Researcher: A tryptophan on a strand stands out at this site, near a helical patch with phenylalanine, proline and arginines. The target is a DUF1488 family protein from Burkholderia, and the binder is an 82-residue minibinder.

Target: MTKTSWEPAMSQGIEFVRKWDTTGDAVRFRVRVDGQDHDGRISHTALIFVSGQNPQTIDYGKAFSENLQKILEIVDWVIRRGAINPDGFWISERDVRRRP

Starting binder: SLAEFERLVRLFIYLKEQGDPANIYVADRISDKLYKKLFSPERREYKKILYKYADDPDIREILRDAEELDRLIERSRREARQ

Predicted complex (target, then binder):
Amino acid sequence: MTKTSWEPAMSQGIEFVRKWDTTGDAVRFRVRVDGQDHDGRISHTALIFVSGQNPQTIDYGKAFSENLQKILEIVDWVIRRGAINPDGFWISERDVRRRP
Amino acid sequence: SLAEFERLVRLFIYLKEQGDPANIYVADRISDKLYKKLFSPERREYKKILYKYADDPDIREILRDAEELDRLIERSRREARQ
């Protein structure tokens, strides 16, 4: 039983596990896909474009939480195509635009 | 500084041209630093530097994104004036 209930749109095989408060230029988080945990990051620039928020005032943690369903859809697509680097997945602004 | 920004732009282009995953990963991290200057009050001056490299398709993509960033910023300013 998870603490968070998310509407399962197209991400029934993907679950959000947790988020870290990290320093730098990204939000680090963990997801579970087909029973397997994957760590990775979504860049601040990607969060701006996925949320449509003002880049000068955006709260990145809130933008992440408010857009979690969309972010999980992007991560699911990235993981399933096998585009993972040695440090885990990285979601850039390009991934936000290129997802079908 | 503007000179430091231009060095990052050149490095970004170089790393993307290498094409391997490790260099692309670093380039994507650098692009976030470039975008941060495009949110700043000095964004007009940084954008002028990007135009010097507009033949590069990745730089053209960043310039298109800069237009969207300007719209996001200006929308908030218009709302504040109302």

Modeller: That tryptophan is the target's W90. The binder meets the site mainly with helices 2 and 4. Every structure and binding effect here is a computer prediction, with nothing measured.

Researcher: The first variant makes two swaps in the binder, K16R and D32L. K16, on helix 1, sits near the target's like-charged R94. D32, on helix 2, hydrogen-bonds to the target's T45 beside its D25.

Modeller: Predicted affinity increases, making this the incumbent, the design that later variants build on and are compared with. L32 packs against target D25, S43 and W90, R16 leans on R94, and binder D58 gains a salt bridge to R94. Removing an acid beside D25 plausibly helps, though either swap could contribute.

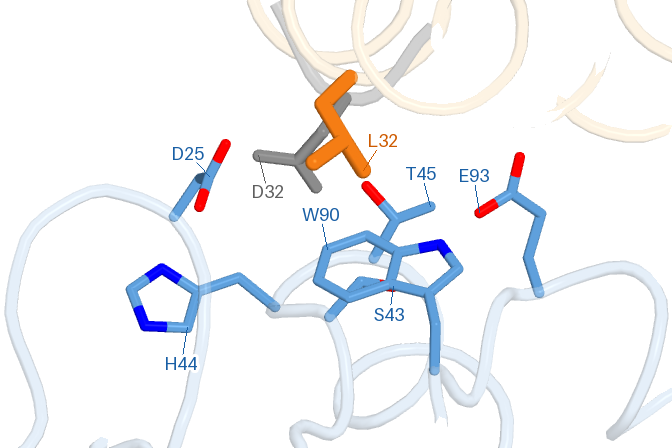
D32L with target D25, T45 and W90, the old side chain gray, the new one orange and the target's residues blue. These views use one predicted model apiece and draw its polar contacts as dashes; the discussion ignores those that don't recur across predictions.

Researcher: What about D28W and Y35H, on helix 2? D28 grazes the target's W90, S92 and R94, while Y35 packs against T45 and E93.

Modeller: Predicted binding is sharply reduced, and no reliable pose emerges. Tryptophan may crowd the strand, or histidine may cover less surface than tyrosine.

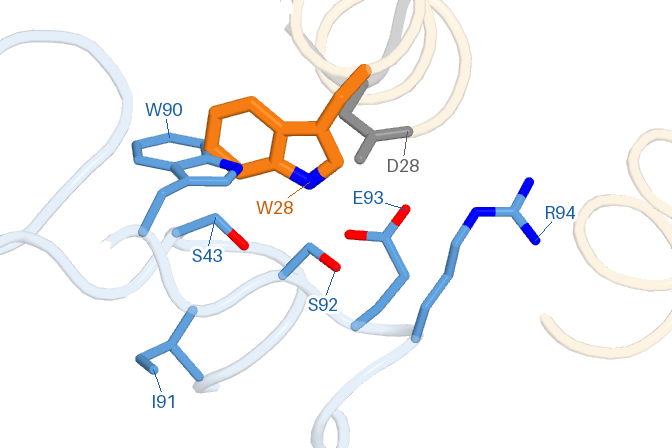
D28W laid onto the earlier pose, with target W90, S92 and R94.

Researcher: And F12Y with K36R? F12, on helix 1, has no stable target contact, and K36, on helix 2, brushes the target's G24.

Modeller: The pair is predicted to boost binding and becomes the incumbent. R36 forms a salt bridge with target D25, while Y12 only skims R94. Arginine's reach toward that acid is a plausible cause, but is not isolated.

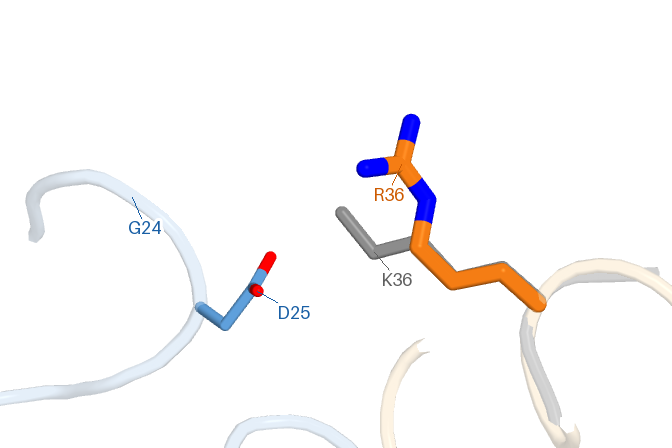
K36R with target G24 and D25.

Researcher: R43H and I73Q? Binder R43, on helix 3, just reaches the target's Q56. I73, on helix 4, rests against P55 and Q56.

Modeller: This variant comes out far behind in the prediction. H43 makes no lasting contact, and Q73 keeps only P55. A polar amide may cover that loop less well than isoleucine, though the contact changes look modest for such a drop.

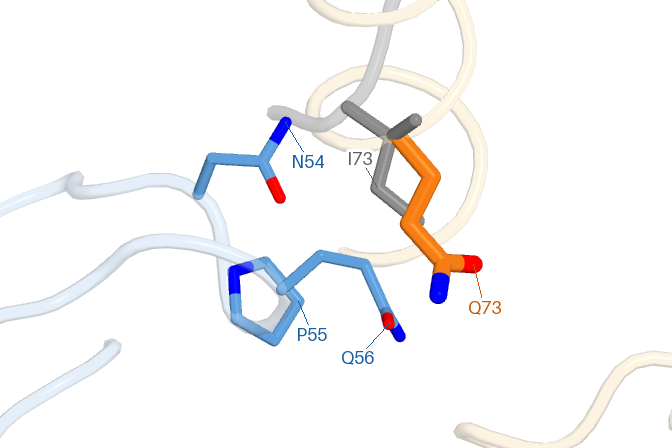
I73Q with target N54, P55 and Q56.

Researcher: Take Y25V and D65L. Binder Y25, on helix 2, lies against the target's N85 and W90 and hydrogen-bonds to D87. D65, on helix 4, touches F49 and pairs with R97.

Modeller: Predicted affinity decreases greatly. V25 retains only W90, and L65 touches F49 and R97 without a salt bridge. The pose moves, and binder L32 leaves S43 and W90. Valine is probably too short and nonpolar to engage D87, though L65 may share the blame.

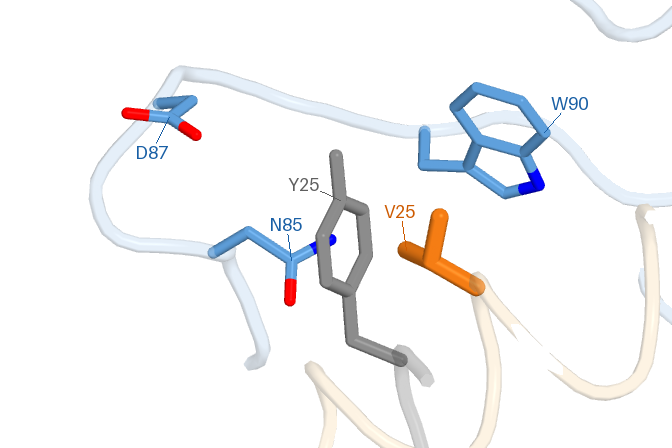
Y25V with target N85, D87 and W90.

Researcher: How do S31H and Y35N fare on helix 2? S31 hydrogen-bonds to the target's E93, and Y35 spans T45, F49 and E93.

Modeller: They are predicted to diminish binding severely, leaving no dependable pose. Asparagine lacks tyrosine's broad ring, and histidine may not fit where serine does.

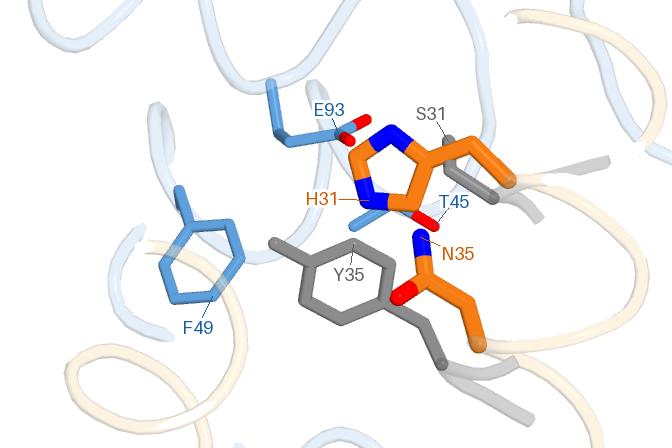
S31H and Y35N laid onto the earlier pose, with target T45, F49 and E93.

Researcher: F39L with E61D? F39, on helix 2, covers the target's I48 and P55, and its backbone bonds to Q56. E61, on helix 4, forms a salt bridge with R94.

Modeller: Predicted binding is reduced. L39 holds only P55, whereas D61 keeps the bridge and touches R97. That suggests the smaller side chain at 39 leaves a hydrophobic patch less well covered.

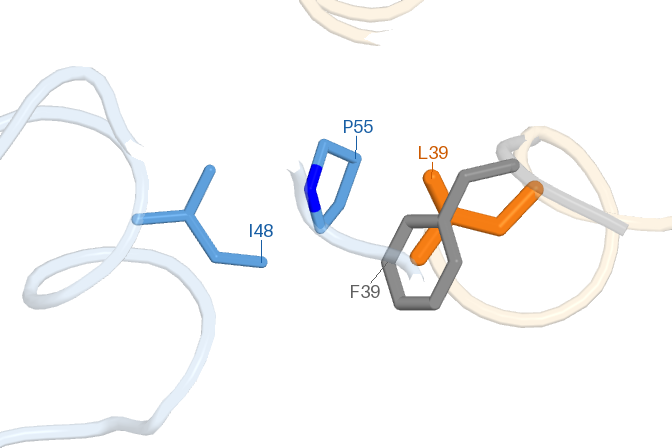
F39L with target I48 and P55.

Researcher: Suppose E61D comes with L32H instead. E61 pairs with the target's R94, and L32 sits against D25, S43 and W90.

Modeller: Predicted binding is essentially unchanged, so the incumbent stays. H32 hydrogen-bonds to D25, and D61 bridges R94 and R97. Position 32 apparently need not be hydrophobic, and the tolerance of D61 here points to F39L in the previous loss.

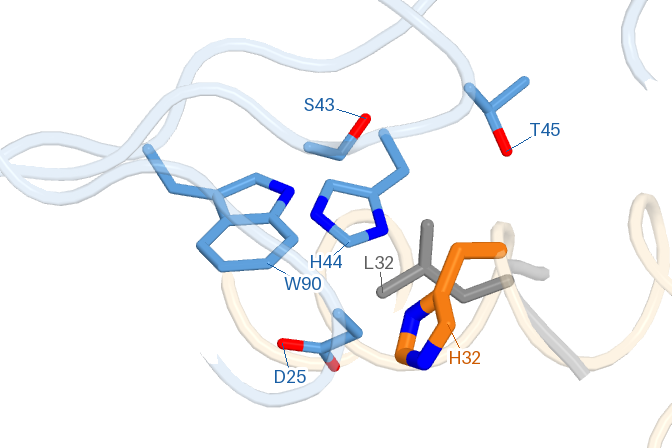
L32H with target D25, S43 and W90.

Researcher: Now D28Q and E61L. D28 rests on the target's S92, and E61 has its bridge to R94.

Modeller: The variant comes out behind in the prediction. Q28 lies against W90, L61 hardly reaches R94 and R98, and binder S31 loses its bond to E93. Removing an acid facing those arginines is a likely cost, but Q28 could matter too.

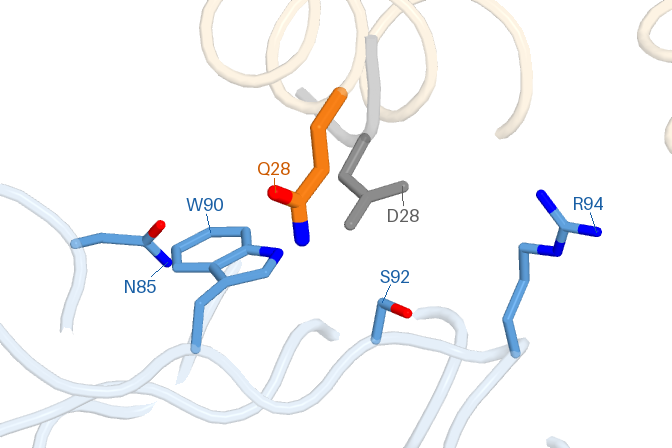
D28Q with target W90, S92 and R94.

Researcher: What of Q18S and D65G? Q18, on helix 1, makes no consistent target contact. D65 touches the target's F49 and pairs with R97.

Modeller: Predicted affinity stays about level, and neither swap is kept. S18 remains uninvolved, and G65 only grazes F49 and R97. The salt bridge from position 65 therefore seems dispensable.

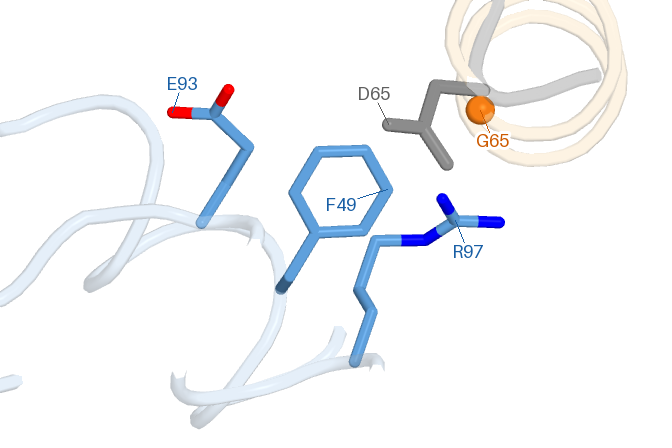
D65G with target F49, E93 and R97.

Researcher: D28T and R36N? D28 contacts the target's S92, and R36 pairs with its D25.

Modeller: Predicted affinity decreases. T28 packs against W90, and N36 exchanges the salt bridge for hydrogen bonds to Q56. Binder S31 also lets go of E93, as it does with D28Q, so the change at 28 may be unsettling its neighbours.

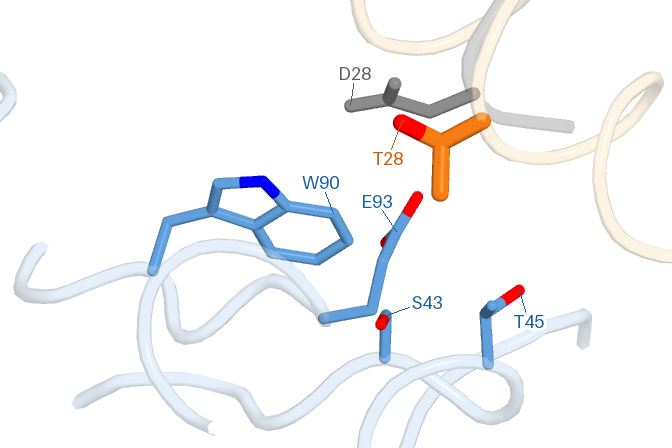
D28T with target S43, T45, W90 and E93, the old binder laid onto the new pose.

Researcher: On helix 4, consider L69M and L72F. L69 sits against the target's F49 and P55, and L72 against G52 and P55.

Modeller: Predicted binding is greatly reduced, and the pose becomes uncertain. Both replacements are hydrophobic, so shape is the likelier problem. A phenyl ring may be too bulky against the backbone at G52, though methionine could also fit poorly.

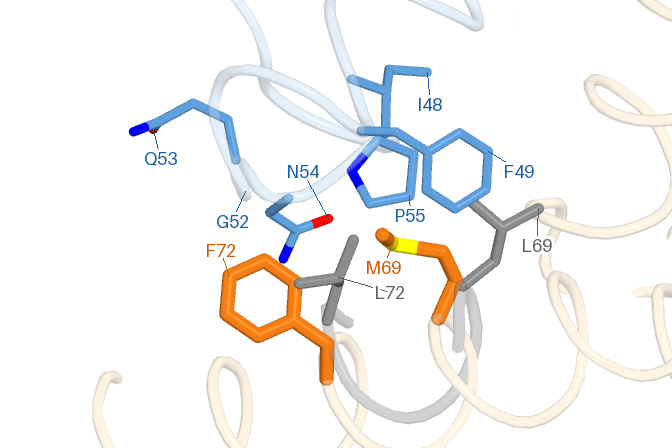
L69M and L72F with target F49, G52 and P55.

Researcher: Y35R with R43K? Y35 covers the target's T45, F49 and E93, while binder R43 brushes Q56.

Modeller: This falls far behind in the prediction, with no trustworthy pose. Every replacement of Y35 has that result, suggesting its ring anchors the interface, although each comes with another swap.

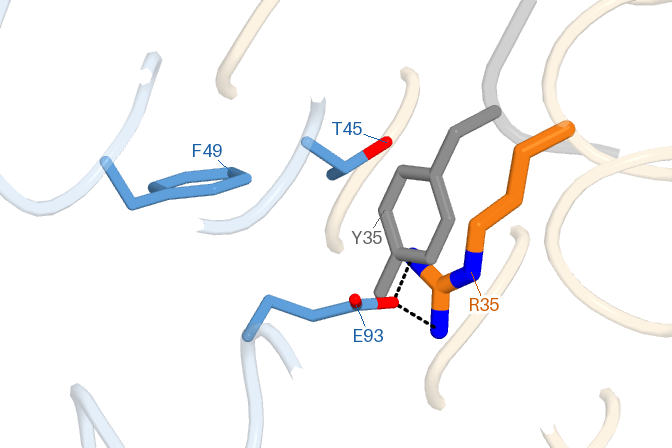
Y35R with target T45, F49 and E93.

Researcher: And Y25R with D65G? Binder Y25 contacts the target's N85, W90 and D87, and D65 meets F49 and R97.

Modeller: Predicted binding is improved, giving a new incumbent. R25 forms a salt bridge with D87 and still lies against W90, while G65 scarcely contacts F49 and R97. The pose shifts, and binder D28 gains hydrogen bonds to target S43 and T45. Since D65G is roughly neutral alongside Q18S, arginine is the likelier contributor, with both the length to cover the ring and a charge to match the acid.

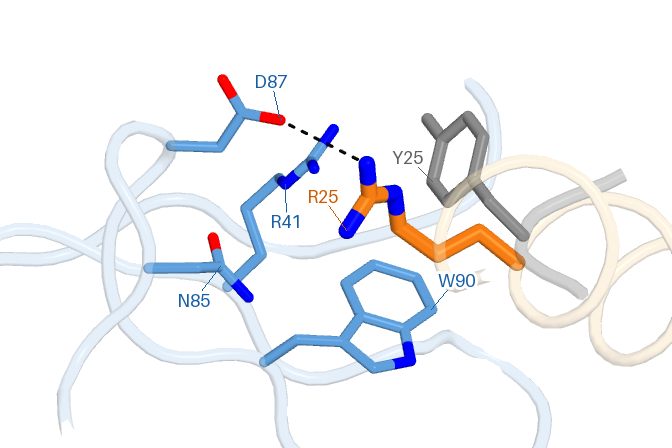
Y25R with target N85, D87 and W90, the old binder laid onto the new pose.

Researcher: Y12W and E61N? Y12 skims the target's R94. E61 now packs against R94 and R97, holding R97 through a salt bridge and a backbone hydrogen bond.

Modeller: These swaps are predicted to diminish binding. W12 has no persistent contact, N61 hydrogen-bonds to R97 without the charge, and binder D58 loses its bridge to R94. As with E61L, the missing acid is a plausible cause.

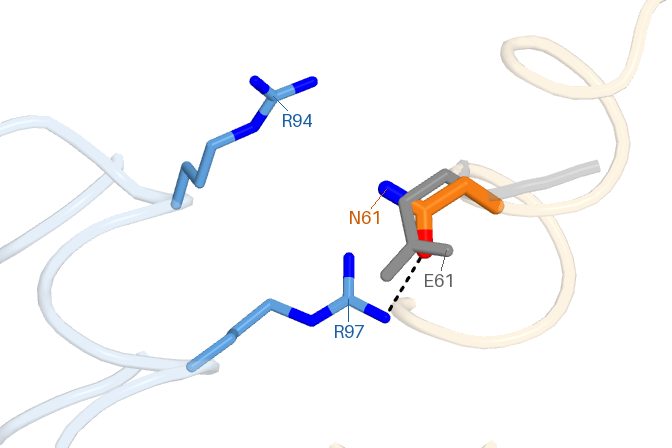
E61N with target R94 and R97.

Researcher: What happens with R36H and D58N? R36 now rests on the target's P55, its backbone bonding to Q56. D58, on helix 4, pairs with R94.

Modeller: Predicted binding hardly changes, and the incumbent stands. H36 packs against and hydrogen-bonds to Q56, while N58 hydrogen-bonds to R94. In this pose, neutral polar groups seem adequate at both positions.

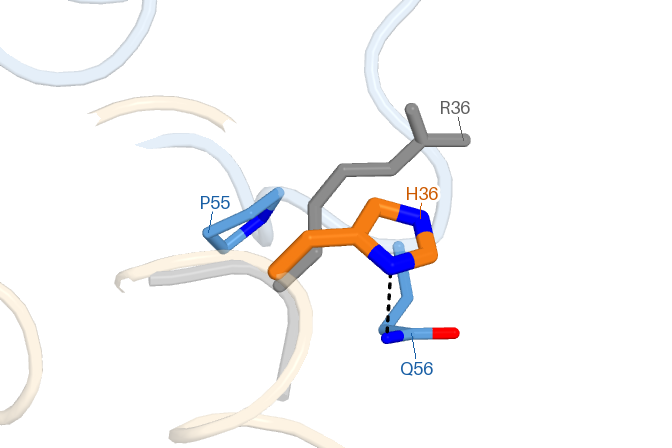
R36H with target P55 and Q56.

Researcher: Which design is best overall?

Modeller: The one carrying F12Y, K16R, Y25R, D32L, K36R and D65G. It comes out far ahead of the start in the prediction, with a confidently modelled interface.

Final binder: SLAEFERLVRLYIYLREQGDPANIRVADRISLKLYRKLFSPERREYKKILYKYADDPDIREILRGAEELDRLIERSRREARQ

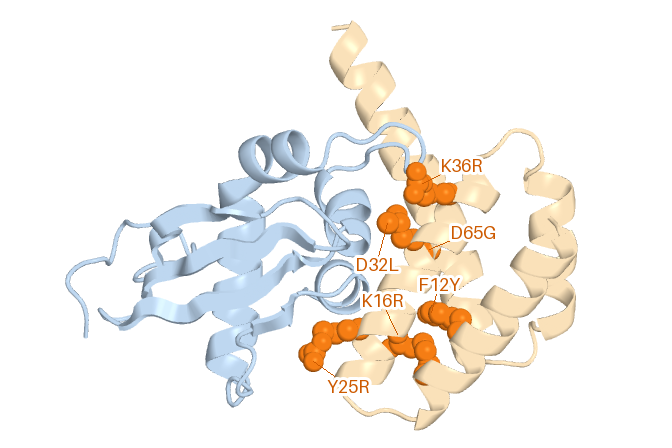
The final complex, target pale blue and binder pale orange, with side chains that differ from the start as orange spheres.

Researcher: So what does this target want from a binder?

Modeller: With the caveat that swaps come in pairs, the predictions favor a hydrophobic core over the target's T45, I48, F49 and G52 to P55. The binder supplies it with tyrosine at 35, phenylalanine at 39, leucines at 69 and 72, and isoleucine at 73.

Around that core, they favor arginine at binder position 25 for the target's D87 and W90, and an acid at 61 for R94 and R97. Aspartate at 28 and serine at 31 suit the polar surface around T45. Position 32 accepts leucine or histidine, while 36, 58 and 65 look more forgiving.

The predictions argue against replacing Y35 or D28, putting a short nonpolar residue at 25, neutralizing 61, or changing the size and polarity of the side chains that cover F49 and P55.